Mutational analysis of a nanobody designed against a helix-turn-helix protein

The target is a helix-turn-helix domain-containing protein from Hyphomicrobiales.

Target sequence: MKPVPMLPDEIIRIKEAAFRAGVCVRTIRRWNQVHAIGRQSGAGAPLQISAIALEMVMEGDIAALERLRLNDRMHPDVRRYIDRVGVPL

Starting nanobody, numbered sequentially along the chain: QVQLQESGGGLVQPGGSLRLSCAASGSSISNYLVGWYRQAPGKQRELVAAIDSGGRTLYADSVKGRFTISRDNAKNTVYLQMNSLKPEDTAVYYCTAYDKAIRKYYWGQGTQVTVSS

Modelled complex:
């Protein structure tokens, strides 16, 4: 399964993802295994997790997740998650 | 709607201390997950510290033991005490608050912290 595309300001590390979701790190690893919400840029690199995809997984919104995987960021079903997460300017 | 305003940034010498404040308005943030992020020029934004409504904290490894996040719910305010500051702590610091009920993040405009001799 192809990892979701992510912009730099949406990337979070696994401990942060676990903290945001209120789950353990093992659960975040399982969600990544099932949904490919993270990526690694090379061997030994830290796992980069999409904060956008994390919110979609927490809501069980697999349809929005698959739209994000296709980089359909302008679709309202995706934009509502992007708007919720926000990023510093 | 929640608005966040950071304050307390500035220029400080290495080894110095600063206390950042983040005043929230519009709604109480007592039940929110709140935190501080920072971004140096040309770098990705990174988590510095977060505290949830139950008082659990998370710190970046680079600041652990030097920085302390706290909240004063009566003042609707979040603090970041920064001790033993280093040049690599130089960044714009952003306050965030996350309303888990509607899954919405609120962000401040940022405050500049510069650590240099």
């Amino acid at each position: 399964m192809k990892p979701v595309p992510m912009l730099p300001d949406e990337i979070i590390r696994i401990k942060e993802a676990a903290f945001r979701a209120g789950v353990c790190v093992r659960t975040i690893r399982r969600w990544n295994q099932v949904h490919a919400i993270g990526r690694q840029s090379g061997a030994g690199a830290p796992l980069q997790i999409s904060a956008i995809a994390l919110e979609m997984v927490m809501e069980g919104d697999i349809a929005a997740l698959e739209r994000l995987r296709l980089n359909d960021r302008m679709h309202p079903d995706v934009r509502r998650y992007i708007d919720r997460v926000g990023v510093p300017l | 709607q929640v608005q966040l305003q950071e304050s307390g940034g500035g220029l400080v010498q290495p080894g110095g201390s600063l206390r950042l404040s983040c005043a929230a308005s519009g709604s109480s943030i007592s039940n929110y997950l709140v935190g501080w992020y920072r971004q140096a020029p040309g770098k990705q934004r990174e988590l510095v510290a977060a505290i949830d409504s139950g008082g659990r904290t998370l710190y970046a490894d680079s600041v652990k033991g030097r920085f302390t996040i706290s909240r004063d719910n009566a003042k609707n305010t979040v603090y970041l005490q920064m001790n033993s500051l280093k040049p690599e702590d130089t960044a714009v610091y952003y306050c965030t608050a996350y309303d888990k009920a509607i899954r919405k993040y609120y962000w401040g405009q940022g405050t500049q912290v510069t650590v240099s001799s």

All structures and binding outcomes described here are computational predictions, and none has been measured.

The first mutant, L33F/I102M/Y105F, is predicted to be deleterious. In the binder's CDR3, Phe105 still lies against target Arg20 and Val85 but lacks the hydroxyl that hydrogen-bonded to Arg20, and Met102 loses a marginal contact with target Arg84. In CDR1, Phe33 reaches target Arg20 as well as Phe19, while binder Arg103 gains a backbone hydrogen bond to Arg84. These additions apparently do not compensate, and the starting design remains the parent sequence.

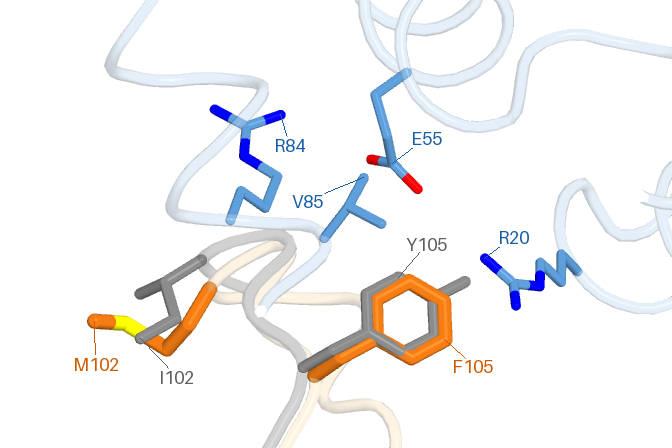
Y105F and I102M with target Arg20, Glu55, Arg84 and Val85, showing old side chains in gray, new ones in orange and target residues in blue. Dashes in these pictures mark polar contacts in a single prediction; the text counts only contacts that most of the models share.

K104R is predicted to be neutral and is not retained. This CDR3 mutation preserves the positive charge, and either side chain only grazes target Asp83 and Arg84.

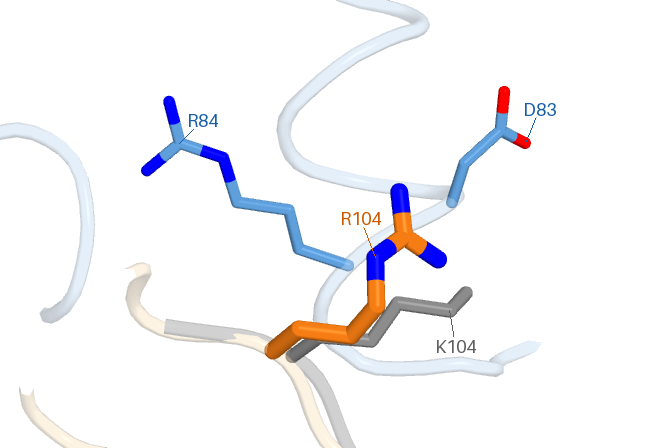
K104R beside target Asp83 and Arg84.

R103N/K104I gives a large predicted loss. In the parent sequence, Arg103 forms a salt bridge with target Glu55 and rests on Met58, whereas the mutant cannot be placed reliably on the target. A short, neutral asparagine probably cannot replace those contacts, although the loss of binder Lys104 may also contribute.

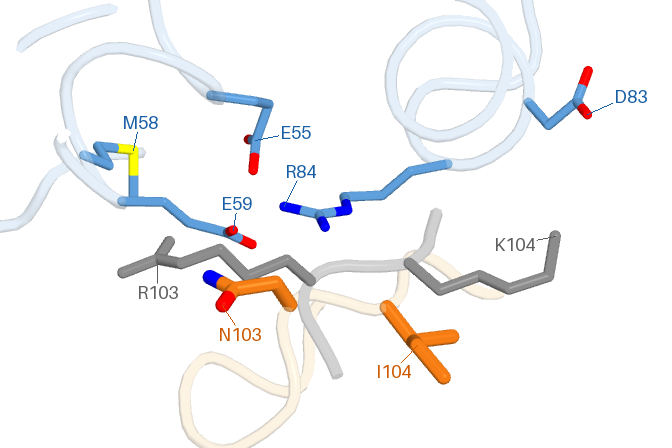
R103N and K104I with target Glu55, Met58, Glu59, Asp83 and Arg84.

T57L/I102T/R103T is expected to hurt severely, and again no dependable complex emerges. Binder Thr57 and Ile102 make only glancing contacts with target Phe19 and Arg84, respectively, so removal of Arg103 is the likeliest cause, though it is not isolated.

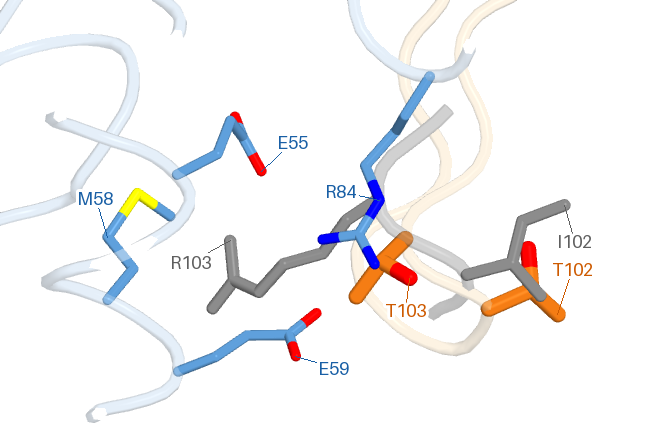
R103T and I102T with target Glu55, Met58, Glu59 and Arg84.

The CDR2 mutant A50L/D52S/T57W is predicted to be beneficial and becomes the parent sequence. Leu50 presents a larger hydrophobic side chain to target Phe19 than alanine did, and Ser52 settles against this ring, which aspartate scarcely reached. Trp57 remains peripheral. Better enclosure of Phe19, with less charge beside it, plausibly explains the combined effect.

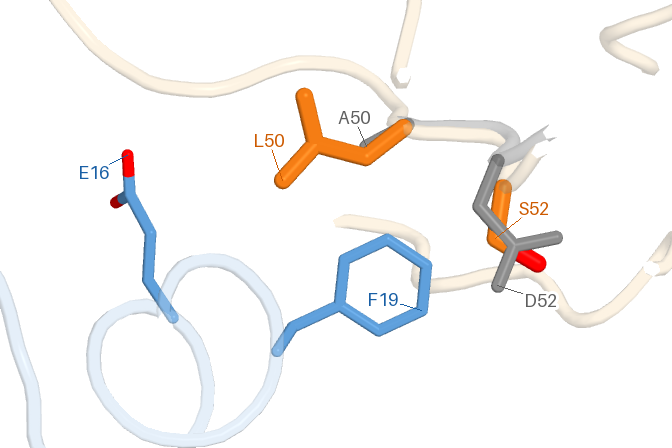
A50L and D52S beside target Glu16 and Phe19.

For L50Y/Y105F, the prediction is a loss. Binder Tyr50 extends from target Phe19 to Glu16 and Arg20, hydrogen-bonding to the latter, but binder Leu58 loses contact with Glu16. Phe105 keeps the contacts of Tyr105, which in this parent sequence already lacks its hydrogen bond to Arg20. The larger residue at position 50 may disturb neighbouring packing, but either mutation could be responsible.

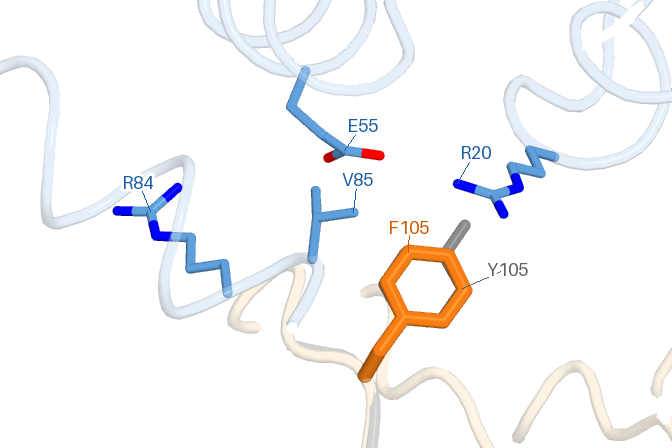
Y105F with target Arg20, Glu55, Arg84 and Val85.

L50K is predicted to be highly damaging and leaves no credible binding mode. Lysine would put a positive charge where leucine covers target Phe19, close to target Arg20. Charge burial and repulsion are both plausible penalties.

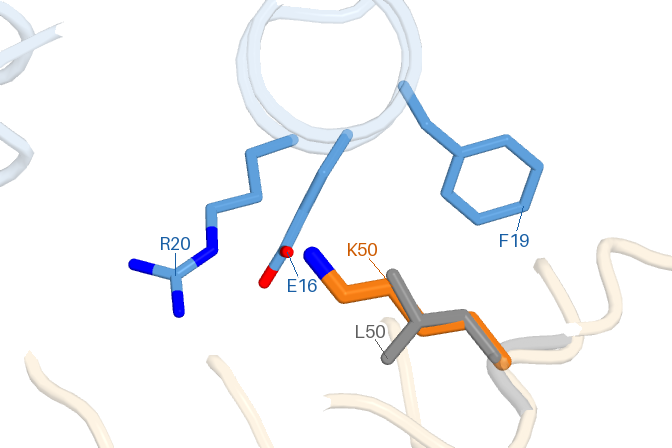
L50K superimposed on the earlier design's pose, with target Glu16, Phe19 and Arg20.

I51L/K104Q is expected to help, and both mutations are carried forward. Binder Gln104 hydrogen-bonds to the backbone of target Arg84, which lysine only brushed, and the adjacent Tyr105 gains packing against Arg84. Leu51 in CDR2, like isoleucine, hardly meets target Phe19. The contacts thus point to position 104, although an indirect effect of Leu51 cannot be excluded.

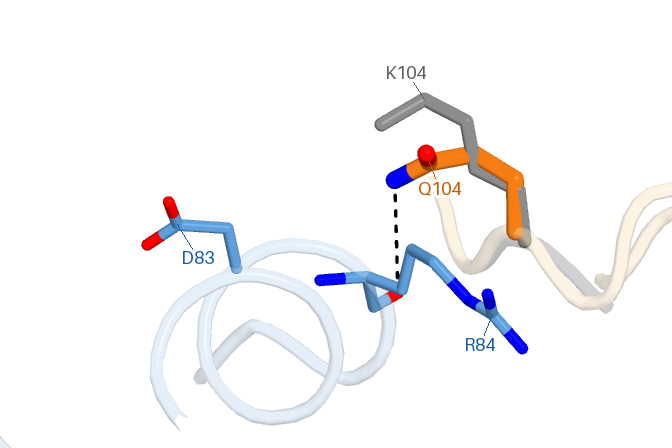
K104Q beside target Asp83 and Arg84.

Y105H brings a predicted loss. Histidine keeps the main-chain hydrogen bond to target Arg84 and the packing against Arg84 and Val85, and adds a hydrogen bond to target Glu55. However, it no longer lies against target Arg20, and binder Arg103 parts from target Glu59. The new polar contact appears to be worth less than the reach of the larger ring.

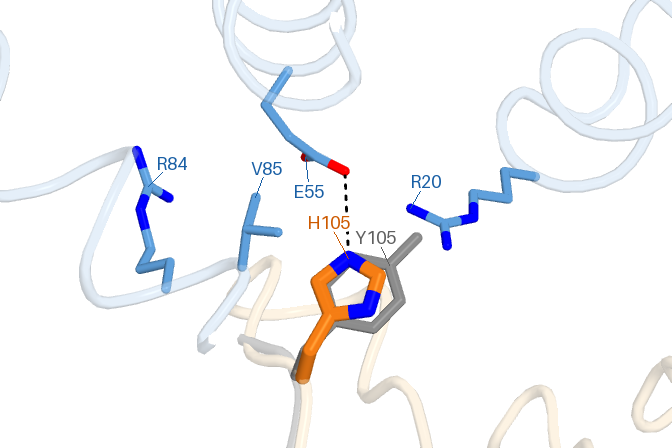
Y105H with target Arg20, Glu55, Arg84 and Val85.

R56D/R103S is predicted to be deleterious. In the parent sequence, Arg103 now lies along target Met58 and Glu59 and hydrogen-bonds to the Met58 backbone, though close to the like charge of target Arg84. Ser103 offers only a hydrogen bond to Glu59, and framework Gln44 loses contact with target Pro8. Reduced packing may explain the result, as may the negative charge of CDR2 Asp56, which stays against target Phe19.

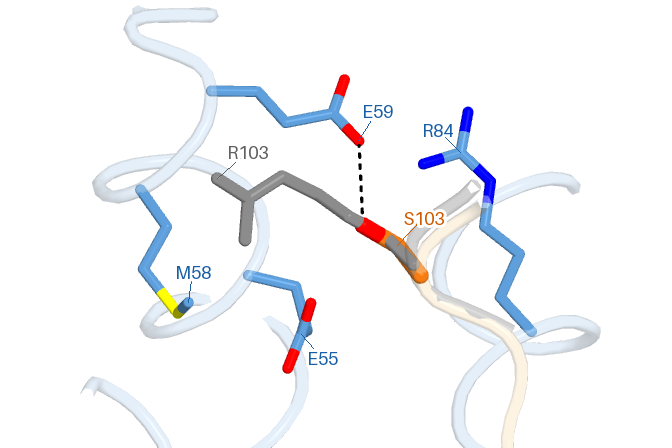
R103S with target Glu55, Met58, Glu59 and Arg84.

With S52F/W57T/Y105F, a large loss is predicted, and the nanobody docks differently. Binder positions 52 and 57 make no persistent contact, while Phe105 leaves target Arg20, Arg84 and Val85 for Met1, Val34 and Ile62. Phenylalanine may be too bulky for the space Ser52 occupies beside target Phe19, but the rearrangement obscures individual effects.

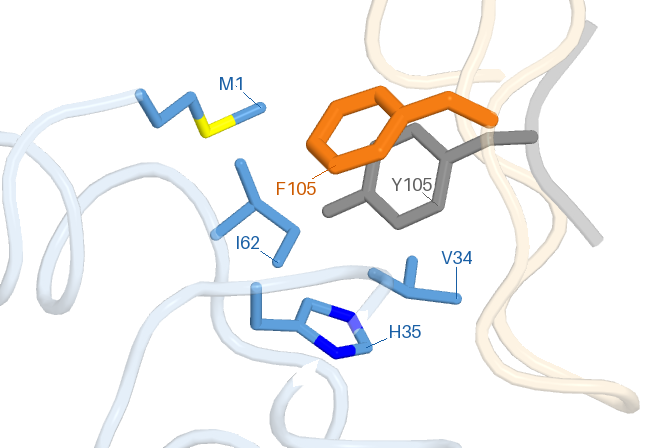
Y105F with the old binder superimposed on the new pose, beside target Met1, Val34, His35 and Ile62.

S52D/L58Y is expected to hurt greatly. The contacts do not explain this, since both CDR2 positions still meet target Phe19 and Tyr58 retains target Lys15. A penalty for returning aspartate to position 52 would fit the earlier predicted gain that accompanied its removal, but the bulkier tyrosine could also be at fault.

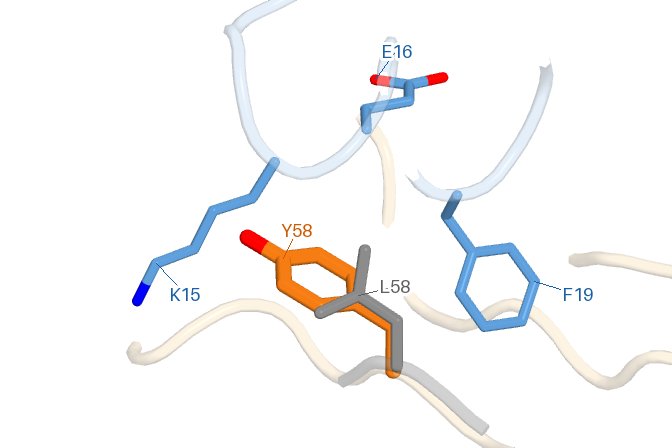
L58Y beside target Lys15, Glu16 and Phe19.

Y98N is predicted to be advantageous and joins the parent sequence. The hydrogen bond from CDR3 Tyr98 to target Glu55 disappears, and asparagine makes no lasting target contact. Binder Arg103, however, gains packing against Glu55 and a hydrogen bond to the backbone of target Arg20, while leaving Glu59 and escaping the nearby charge of Arg84. Binder Gln104 also adds a hydrogen bond to the backbone of target Asp83. The smaller residue seems to give the rest of the loop room to fit better.

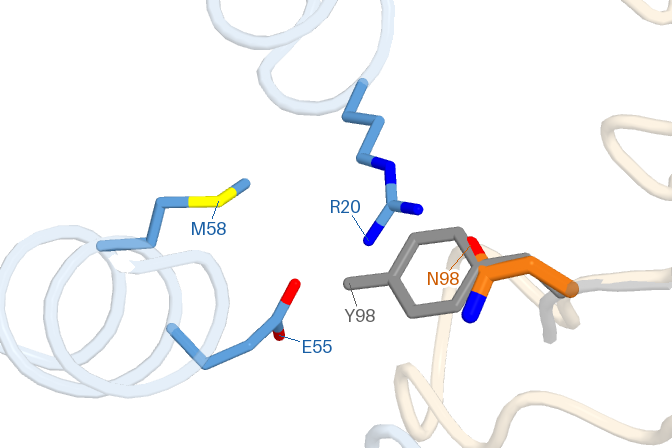
Y98N with target Arg20, Glu55 and Met58.

R56S is predicted to be tolerated, with no clear gain, and is not adopted. Serine contacts target Phe19 as arginine does, suggesting that this binder position needs neither length nor positive charge.

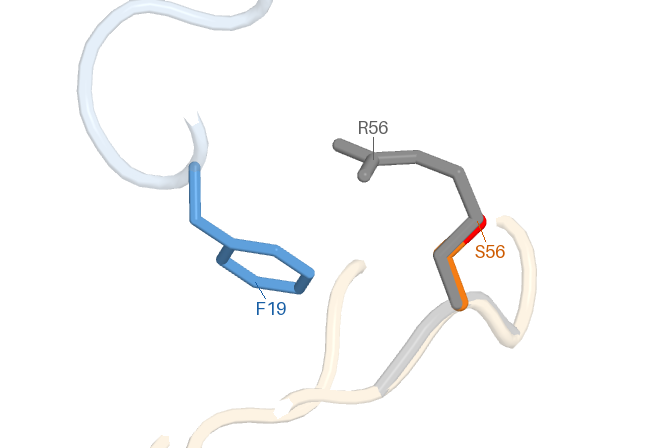
R56S beside target Phe19.

L50Y/I102V is expected to hurt. Binder Tyr50 again keeps target Phe19 while adding contact with Glu16 and a hydrogen bond to Arg20, and Val102, like isoleucine, only skims target Arg84. Both mutants containing Tyr50 show predicted losses, which suggests that leucine fits this site better despite touching less of it, although L50Y is never tested alone.

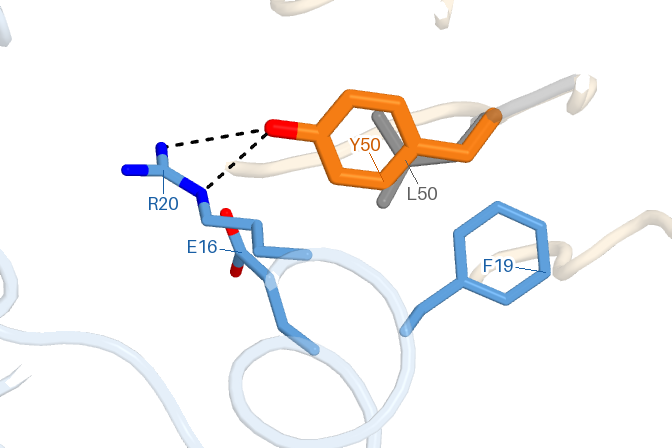
L50Y with target Glu16, Phe19 and Arg20.

L33W/L58Q/R103E produces a large predicted loss, with no reliable placement on the target. Glu103 reverses the binder charge that pairs with target Glu55, probably turning attraction into repulsion. The other mutations replace leucines lining target Phe19 with a bulky residue and a polar one, so several causes may combine.

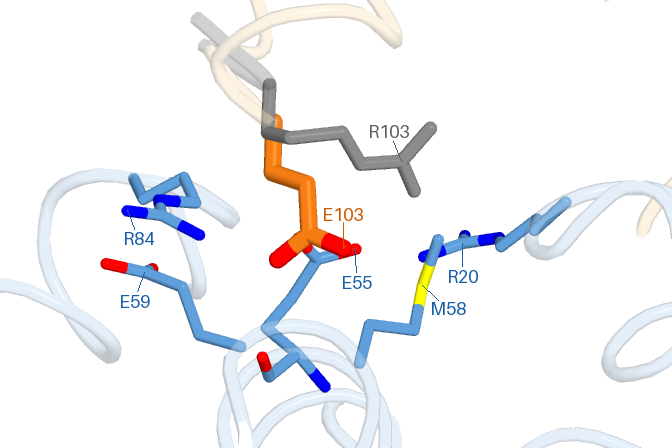
R103E superimposed on the earlier design's pose, with target Arg20, Glu55, Met58, Glu59 and Arg84.

The best design is therefore A50L/I51L/D52S/T57W/Y98N/K104Q, which has a confidently modelled interface and a large predicted gain over the starting nanobody.

Final sequence: QVQLQESGGGLVQPGGSLRLSCAASGSSISNYLVGWYRQAPGKQRELVALLSSGGRWLYADSVKGRFTISRDNAKNTVYLQMNSLKPEDTAVYYCTANDKAIRQYYWGQGTQVTVSS

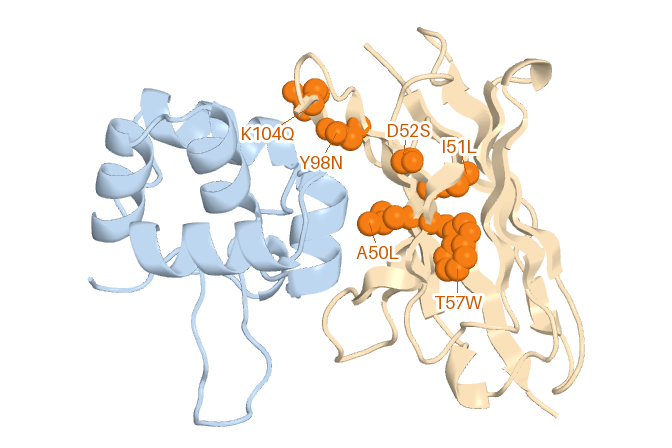
The final complex, with the target in pale blue, the binder in pale orange and side chains that differ from the start as orange spheres.

The predictions favor a binder that surrounds target Phe19 with medium-sized aliphatic side chains, namely Leu33, Leu50 and Leu58, together with a small, neutral residue at position 52. Binder position 56 accepts arginine or serine. Along the same target helix, framework Tyr37 hydrogen-bonds to Glu16 and Arg20, and framework Leu47 rests on Glu16, while binder Trp107 engages the backbone of target Val85. These framework contacts appear in both the starting and final models, but no mutant tests them.

In CDR3, the predictions favor a long, positive Arg103 facing target Glu55 and Met58, a glutamine at 104 to bond with the backbone of target Asp83 and Arg84, and Tyr105 spanning target Arg20, Arg84 and Val85. The smaller asparagine is preferred to tyrosine at binder position 98, even at the cost of a hydrogen bond. The models argue against lysine at 50 and histidine at 105 and, on the evidence of combined mutations, against replacing Arg103, placing aspartate beside target Phe19, or crowding that ring with aromatic side chains.